The target is pyridoxal phosphate homeostasis protein, from the Terrabacteria group; the sequence shown may be only one domain of it.

Target sequence: MSIADQVKRIKQELQGQIIVAATKYVEADRIRELVSAGINDVGENRVQDLIRKQDQLSDLSLRWHFIGSLQSNKVKLIVNRIDFLHSLDRVSLAQAIQQYRENKPLDCFIEVHIAQESTKSGLPCEETSDFIRNLAEYDKIRVVGLMGMATLTNELDQIGGEFQCLLKLRDDIQARHWQHAPCQFLSMGMSNDYRIALEHGATHLRLGSVLFRNGG

Starting binder, which serves as the first reference: MSRSPSDDLEDQFEAQAFKGYSLEDLKRMLRELARRATPEQRREYESKLRQDEAYLREEAEDAAAAS

Modelled complex:
């Protein structure tokens, strides 16, 4: 099954949600196949890979997303190369963006820790609203939504509950009508759980293996 | 339609790769692959994890140089 067939199949499940192709393990020639199939949002996890692939694909009009953890000391290398950051979760990262972003604000998703697994990334749900409020002084950051990753489990109700928590938090922040934080979007759902994420209001799906898997 | 057990393992591996890992996490993931993966899957996933390990080492070196 070609990449084009996989894209068509998945789009039949969607009602206008954005597919952000997670390209961590694929190279430019496979990304060109995605673009020919109508995917224009590409997500990279590693700074040097994003730079290299963007340069290789400079003839194409793509929206570049950074979807991995971003070290503050590497912000200056990519902050003017990306259209979206999905992993904003701390003040030191916000300060680096403010320092190095040129021109219009960077569209950012705030990463919220919604899973039960221990991880070093993502804000606690209860700290997220205050963090976003305090970003009002950062004129180089526009909070366009929230990002979350559910627990890796076969318990579908748990996954749904975690996504529902993120949706509720997004609605609460959106209702504050902060000028710097329209907070319209939800980046949630990966190859293993995107169908559940769709049921709970996902607007952006981060899909890798389900797009690139041939023969099955 | 339905996903095979092989497709489920691939999707689970991807989900963990996006959460990020420590070197301890990489060691745990390699043990889990040894129990759950076919030999072909194991070679593929071990190759991906070695790329991630190289990236993590490079990031630690870059962080140390910046301090």
């Amino acid at each position: 099954m070609s990449i084009a067939d996989q894209v068509k199949r998945i789009k039949q499940e969607l009602q206008g949600q954005i597919i952000v192709a997670a390209t961590k393990y694929v190279e430019a020639d496979r990304i060109r196949e995605l673009v020919s199939a109508g995917i224009n949002d590409v997500g990279e996890n590693r700074v040097q890979d994003l730079i290299r692939k963007q340069d290789q694909l400079s003839d194409l009009s793509l929206r570049w997303h950074f979807i991995g953890s971003l070290q503050s000391n590497k912000v200056k290398l990519i902050v003017n190369r990306i259209d979206f950051l999905h992993s904003l979760d701390r003040v030191s990262l916000a300060q680096a963006i403010q320092q190095y972003r040129e021109n219009k604000p960077l569209d950012c998703f705030i990463e919220v820790h919604i899973a039960q697994e221990s991880t070093k990334s993502g804000l606690p749900c209860e700290e997220t609203s205050d963090f976003i409020r305090n970003l009002a002084e950062y004129d180089k950051i526009r909070v366009v939504g929230l990002m979350g990753m559910a627990t890796l489990t076969n318990e579908l109700d748990q996954i749904g509950g975690e996504f529902q928590c993120l949706l509720k938090l997004r609605d609460d922040i959106q209702a504050r009508h902060w000028q710097h934080a329209p907070c319209q979007f939800l980046s949630m759902g990966m190859s293993n759980d995107y169908r559940i994420a769709l049921e709970h209001g996902a607007t952006h799906l981060r899909l890798g293996s389900v797009l690139f898997r041939n023969g099955g | 339609m339905s996903r095979s057990p092989s497709d489920d393992l691939e999707d689970q591996f991807e989900a963990q790769a996006f959460k990020g890992y420590s070197l301890e996490d990489l060691k745990r993931m390699l043990r889990e692959l040894a129990r759950r993966a076919t030999p072909e899957q194991r070679r593929e996933y071990e190759s991906k994890l070695r790329q991630d390990e190289a990236y993590l080492r490079e990031e630690a070196e870059d962080a140390a140089a910046a301090s």

All the structures and binding effects described here are computed predictions; none has been measured in a laboratory.

## Trial 1: p.Ala17Arg + p.Phe18Ile + p.Tyr21Asp

With these mutations at the end of the binder's first helix and in the loop after it, the modelled interaction gets weaker, so the reference stays. In the reference, the backbone of Ala17 hydrogen-bonds to target Lys24, and Phe18 packs against target Ala22, Asn45 and Met190. Arg17 loses that backbone bond; it gains a hydrogen bond and packing with target Tyr25, but its positive charge sits near that of Lys24. Ile18 keeps only Met190, and Asp21 gives up Tyr21's slight contact with Lys24 and Tyr25. Repulsion between Arg17 and Lys24 probably contributes, though the mutations can't be separated.

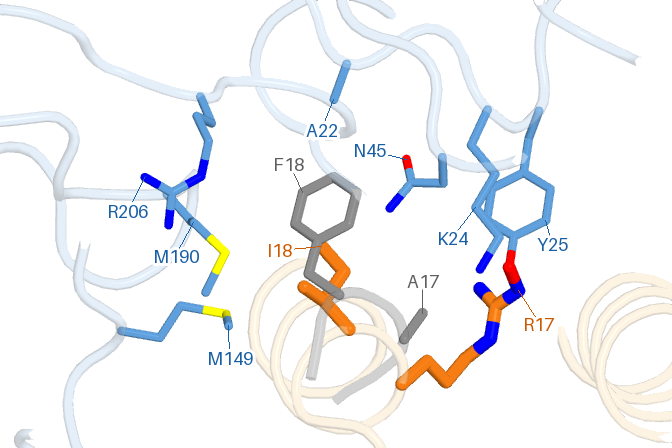
Close-up of p.Ala17Arg and p.Phe18Ile, with the old side chains in gray, the new ones in orange and target residues, including Lys24, Tyr25, Asn45 and Met190, in blue. Throughout, dashed lines are the polar contacts of just the one model drawn; only those that persist from model to model count as bonds in the text.

## Trial 2: p.Glu14Gln + p.Glu59Lys

This pair far underperforms the reference in silico and is dropped. Glu14, in the first helix, packs on target Gly208 and Ser209, and its side chain hydrogen-bonds to both the side chain and the backbone of Ser209. Glu59, in the third helix, forms a salt bridge with target Lys74 and packs beside Gln71. With both changed, the model no longer places the binder with confidence, so there are no new contacts to read. Lys59 would set a positive charge facing Lys74, a likely handicap, but this trial can't say which mutation matters more.

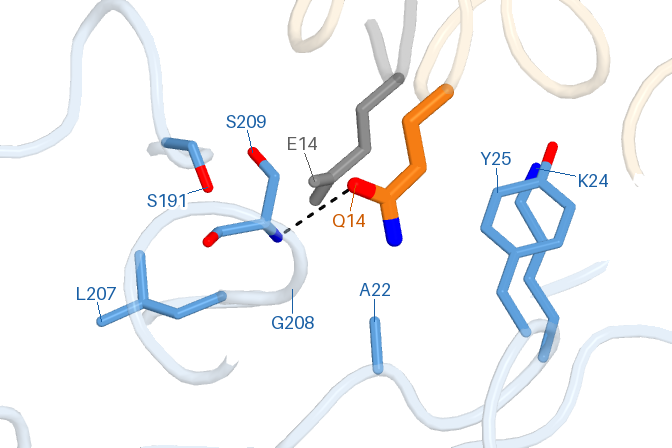
Close-up of p.Glu14Gln, with target residues including Tyr25, Ser191, Gly208 and Ser209.

## Trial 3: p.Glu10Tyr + p.Lys19Gly + p.Asp62Glu

The modelled interaction is weaker with this trio, and the reference is kept. Glu10, in the first helix, has a salt bridge with target Arg213, while Tyr10 only grazes Arg213 and Ser209. Lys19, in the loop, pairs with target Glu117, packs on Met149 and hydrogen-bonds to the backbone of Ala150; Gly19 has no side chain to do any of this. Glu62 keeps the salt bridge that Asp62 makes with Lys74, but not its packing. The loss of charged partners at positions 10 and 19 is a plausible cause, with the shares unknown.

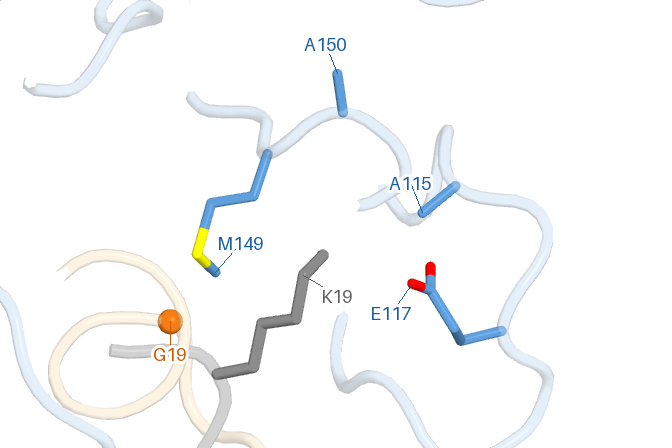
Close-up of p.Lys19Gly, with target residues Ala115, Glu117, Met149 and Ala150.

## Trial 4: p.Glu14Gln

Alone, this mutation makes the modelled interaction far weaker, and the reference doesn't change. It removes the negative charge of Glu14 while keeping nearly the same size and shape. Again the model finds no placement it trusts, so the fate of the bonds to target Ser209 can't be read directly. Since Gln is still polar, the inference is that the charge itself matters here. The result also shows that p.Glu14Gln is enough to cause a collapse like that in trial 2, which leaves the effect of p.Glu59Lys open.

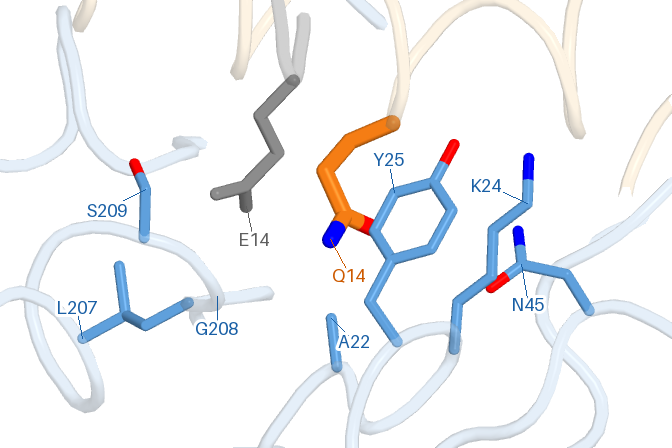
Close-up of p.Glu14Gln by itself, with target residues including Lys24, Tyr25, Gly208 and Ser209.

## Trial 5: p.Ala15Leu + p.Glu58Phe

Both mutations add bulky nonpolar side chains, and together they far underperform the reference, which remains in place. Ala15, in the first helix, lies lightly against target Leu152, Met190 and Asn192. Glu58, in the third helix, has no lasting contact with the target. The predicted complex loses its confident arrangement, so no new contacts can be described. Leu15 may be too large for the space beside the target, but Phe58 can't be ruled out as the cause.

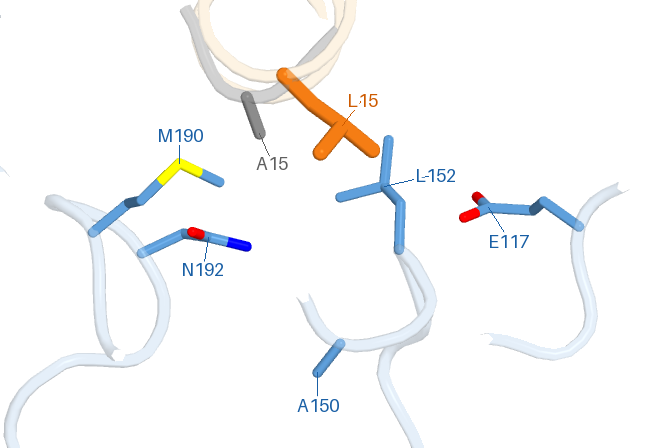
Close-up of p.Ala15Leu, with target residues Glu117, Ala150, Leu152, Met190 and Asn192.

## Trial 6: p.Asp11Glu

Lengthening this acid in the first helix weakens the modelled interaction, and Asp11 stays in the reference. Asp11 packs on target Ser191 and Asn192, hydrogen-bonds to Ser209 and forms a salt bridge with Arg213. Glu11 keeps the packing and the salt bridge but loses the hydrogen bond to Ser209, and nearby Glu10 loses its own salt bridge with Arg213. The charge is unchanged, so the extra length is the likely problem.

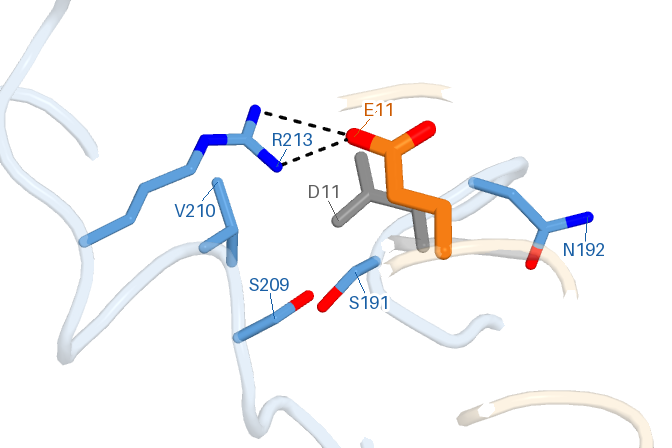
Close-up of p.Asp11Glu, with target residues Ser191, Asn192, Ser209, Val210 and Arg213.

## Trial 7: p.Glu10Tyr + p.Lys19Gly + p.Lys48Leu

This combination is predicted to bind far more weakly than the reference, so it isn't carried forward. It repeats the first two mutations of trial 3 and adds one in the third helix, where Lys48 packs on target Tyr25. The binder's placement becomes uncertain, and no replacement contacts can be given. Losing Lys19's charge opposite Glu117 may again play a part. The drop is larger than in trial 3, but the third mutation differs between the two, so p.Lys48Leu is only a suspect.

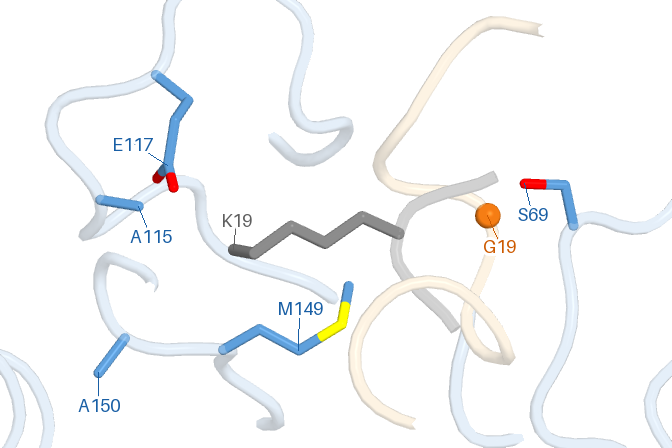
Close-up of p.Lys19Gly, with target residues Ser69, Ala115, Glu117, Met149 and Ala150.

## Trial 8: p.Lys19Arg + p.Lys48Arg

This pair outperforms the reference in silico and becomes the new reference. Both mutations swap one positive side chain for another. Arg19 keeps every contact of Lys19: the salt bridge with target Glu117, the packing on Met149 and the hydrogen bond to the backbone of Ala150. Arg48 still packs on Tyr25. Elsewhere, Ala15 now packs on Leu152, while Gln12 loses its packing there and Glu10 loses its packing on Ser209. These small exchanges don't explain the gain, and the two mutations aren't separated.

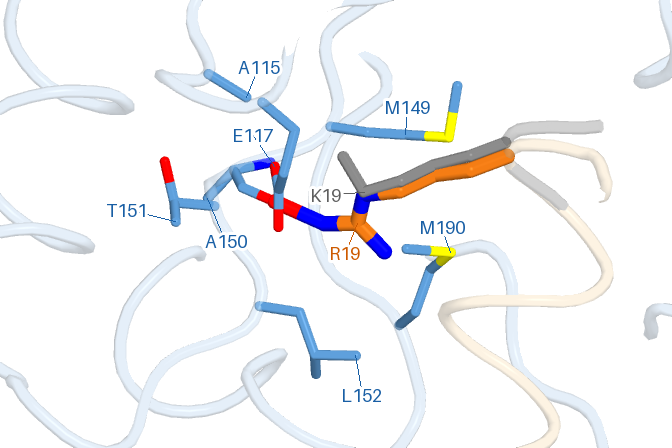
Close-up of p.Lys19Arg, with target residues including Glu117, Met149, Ala150 and Leu152.

## Trial 9: p.Glu14Trp

Here the modelled interaction gets weaker, and Glu14 is retained. In the current reference, Glu14's side chain hydrogen-bonds to target Ser191 and to the backbone of Ser191, Gly208 and Ser209. Trp14 gives up all of these bonds and instead packs on Ala22, Tyr25, Gly208, Ser209 and Phe212. Glu10 also loses its salt bridge with Arg213, and Asp11 its packing on Asn192. Broad aromatic packing apparently doesn't make up for the lost polar bonds.

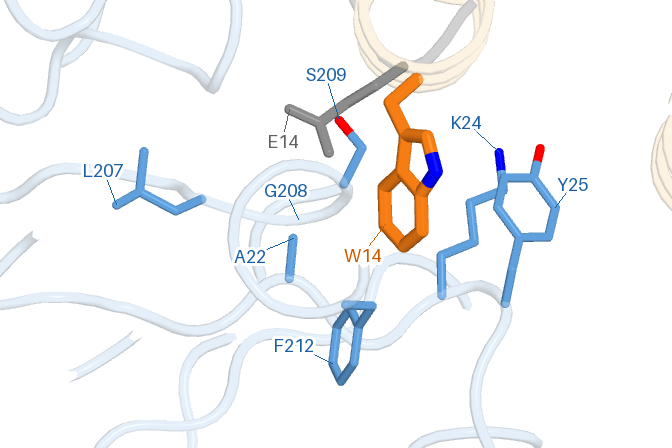
Close-up of p.Glu14Trp, with target residues including Ala22, Tyr25, Gly208, Ser209 and Phe212.

## Trial 10: p.Arg3Lys

The prediction is essentially unchanged by this mutation, and the reference keeps Arg3. The residue sits in the loose stretch before the first helix. Arg3 lightly touches target Ser191 and Asn192; Lys3 touches only Asn192. Both side chains are long and positive, and neither has a firm partner, which probably explains the small effect.

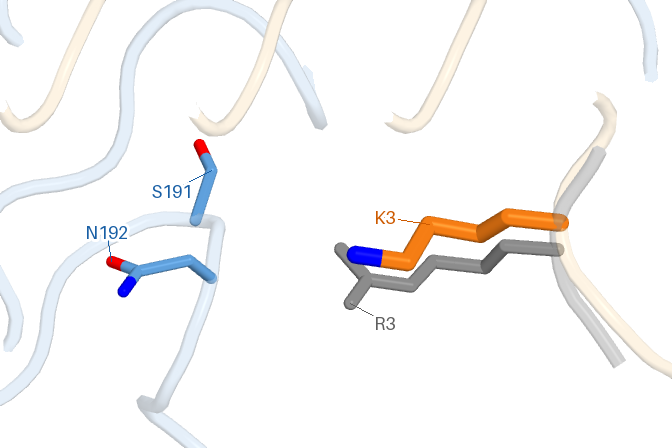
Close-up of p.Arg3Lys, with target residues Ser191 and Asn192.

## Trial 11: p.Gln16Val

A stronger modelled interaction follows from this mutation, which is carried forward into a new reference. Position 16 is in the first helix, where Gln16 has no lasting contact with the target. Val16 lightly touches target Leu152, and nonpolar Val plausibly suits that neighbor better than polar Gln. Other contacts shift too: Glu10 packs on Ser209 and Tyr21 on Glu117, while Arg3 comes near the like charge of Arg213. The direct contact is slight, so the explanation is tentative.

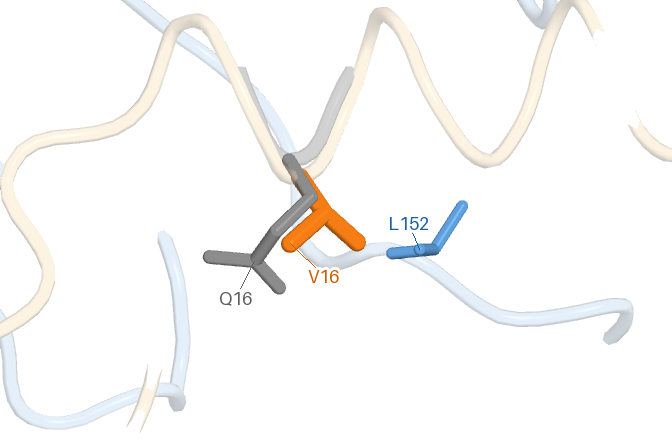
Close-up of p.Gln16Val, with target residue Leu152.

## Trial 12: p.Asp7Trp + p.Asp11Glu

Together, these first-helix mutations leave the modelled interaction far weaker, and the reference stands. Asp7 forms a salt bridge with target Arg213, and its backbone also hydrogen-bonds there. Trp7 only packs on Arg213. Glu11 keeps its salt bridge with Arg213 but loses the hydrogen bond to Ser209 and the packing on Asn192. Glu10 loses its salt bridge as well, though Glu14 gains a hydrogen bond to Ser209. Taking a negative charge away from Arg213 is a likely cost, but p.Asp11Glu already underperformed alone, so Trp7 can't take all the blame.

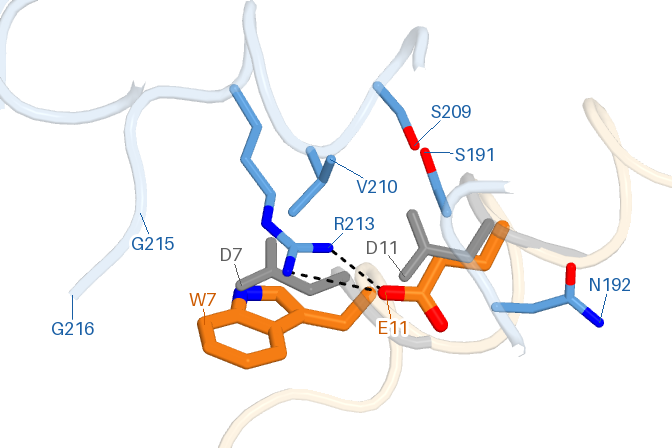
Close-up of p.Asp7Trp and p.Asp11Glu, with target residues including Ser191, Asn192, Ser209 and Arg213.

## Trial 13: p.Asp8Glu + p.Glu44Leu

This pair performs about the same as the reference and isn't adopted. Asp8, in the first helix, and Glu44, in the third, have no lasting contact with the target. Glu8 only brushes target Asn154, and Leu44 adds nothing. Glu59 gains a salt bridge with Lys74, yet the overall prediction hardly moves. The mutated positions probably lie too far from the target to matter much.

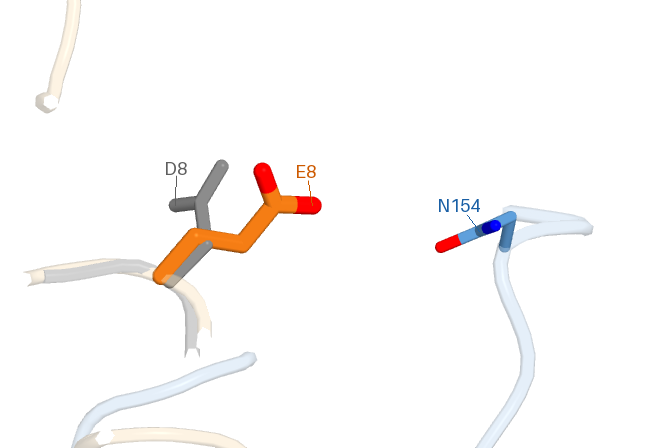
Close-up of p.Asp8Glu, with target residue Asn154.

## Trial 14: p.Phe18Met + p.Tyr45Phe + p.Gln51Glu

The trio outperforms the reference in silico, and all three mutations are carried forward. Phe18 packs on target Ala22, Lys24, Asn45 and Ile67; Met18 keeps Asn45 and Ile67 and adds Met190. In the third helix, Gln51 lightly touches Tyr25 and Arg46, whereas Glu51 packs on Arg46 and forms a salt bridge with it. Position 45 has no lasting target contact before or after. The new pairing of opposite charges is the clearest candidate for the gain, though no trial isolates it.

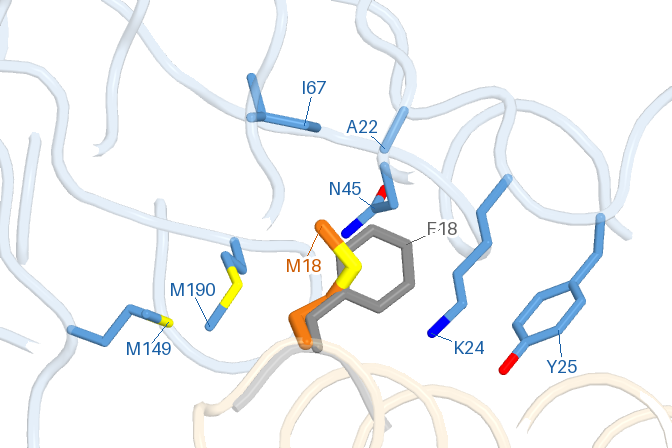
Close-up of p.Phe18Met, with target residues including Ala22, Asn45, Ile67 and Met190.

## Trial 15: p.Asp8Glu + p.Glu44Leu

Retested on the newer reference, the pair from trial 13 again makes no real difference, and it is left out. Neither position has a lasting target contact before or after mutation. Ala15 loses its packing on target Leu152, without a visible penalty. Distance from the target again seems the simplest explanation.

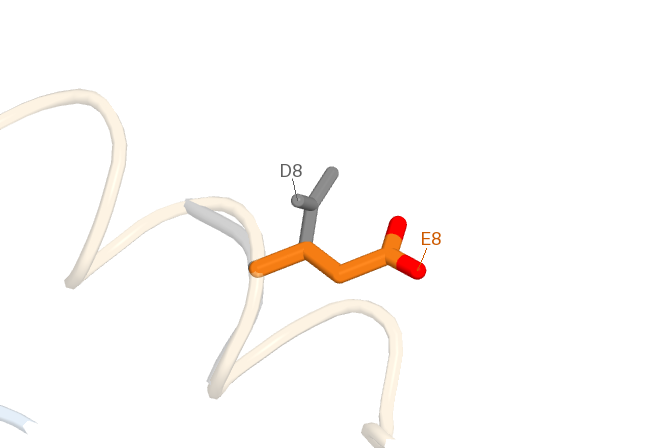
Close-up of p.Asp8Glu, with no target residue near enough to be drawn.

## Trial 16: p.Glu14Lys + p.Ala63Glu

The modelled interaction becomes far weaker, and the reference is unchanged. Glu14 hydrogen-bonds to target Ser191 and to the backbone of Ser209, and packs on Gly208 and Ser209. Lys14 retains only packing on Ser209. Nearby, Glu10 loses its packing on Ser209, and Asp11 its packing on Ser191 and Asn192. In the third helix, Glu63 grazes Gln71 just as Ala63 does. Reversing the charge at position 14 is therefore the likelier cause, though the pair was not split.

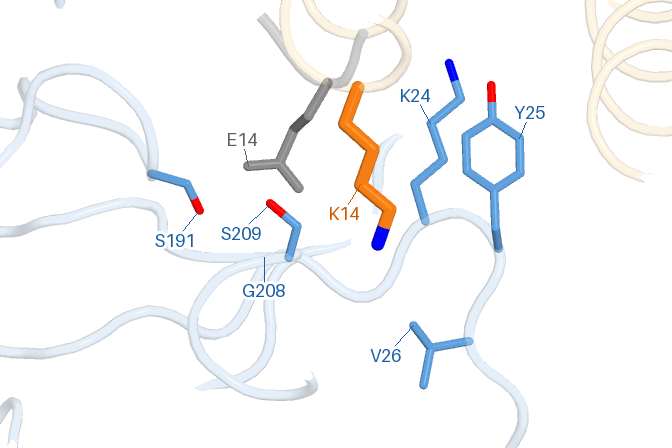
Close-up of p.Glu14Lys, with target residues including Lys24, Tyr25, Ser191, Gly208 and Ser209.

## What this target wants from a binder

The best design is the reference set in trial 14, which is predicted to interact far more strongly than the starting binder.

Final binder sequence: MSRSPSDDLEDQFEAVAMRGYSLEDLKRMLRELARRATPEQRREFESRLREDEAYLREEAEDAAAAS

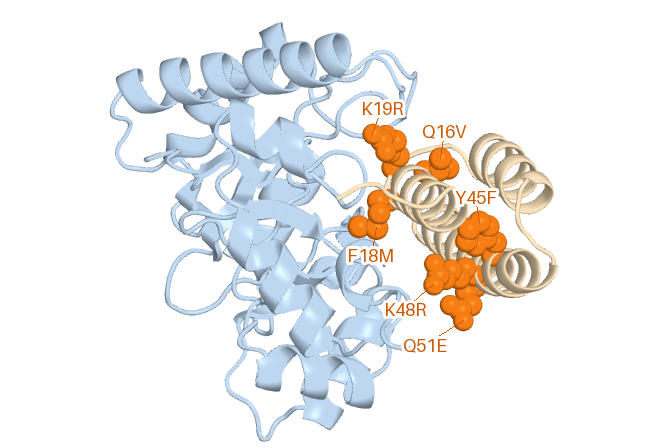
The whole final complex, with the target in pale blue, the binder in pale orange and the side chains that differ from the start as orange spheres.

The predictions favor negative charge along the first helix. Glu14 is the firmest lesson: Gln and Trp each fail there alone, and Lys fails alongside another mutation. At position 11, Asp is preferred to the longer Glu. Asp7 also pairs with target Arg213, and replacing it with Trp looks risky, though that was tried only with p.Asp11Glu.

The loop after this helix appears to want a long, positive side chain at position 19, facing target Glu117. Arg and Lys make the same contacts, while Gly appears only in weaker combinations. Position 18 suits a sizable nonpolar side chain; Met and Phe both appear in strong designs, while Ile was tried only in a weaker group. Val works at 16. A large side chain at 15 or a positive one at 17 is best treated with caution, as neither was tested alone.

In the third helix, acids at 51, 52, 59 and 62 face target Lys24, Arg46 and Lys74, so negative charge is the sensible choice, although no trial isolates any of them. Arg48 and Tyr55 add packing on Tyr25 and Arg46. Positions 3, 8 and 44 tolerate the changes tried and offer little to gain.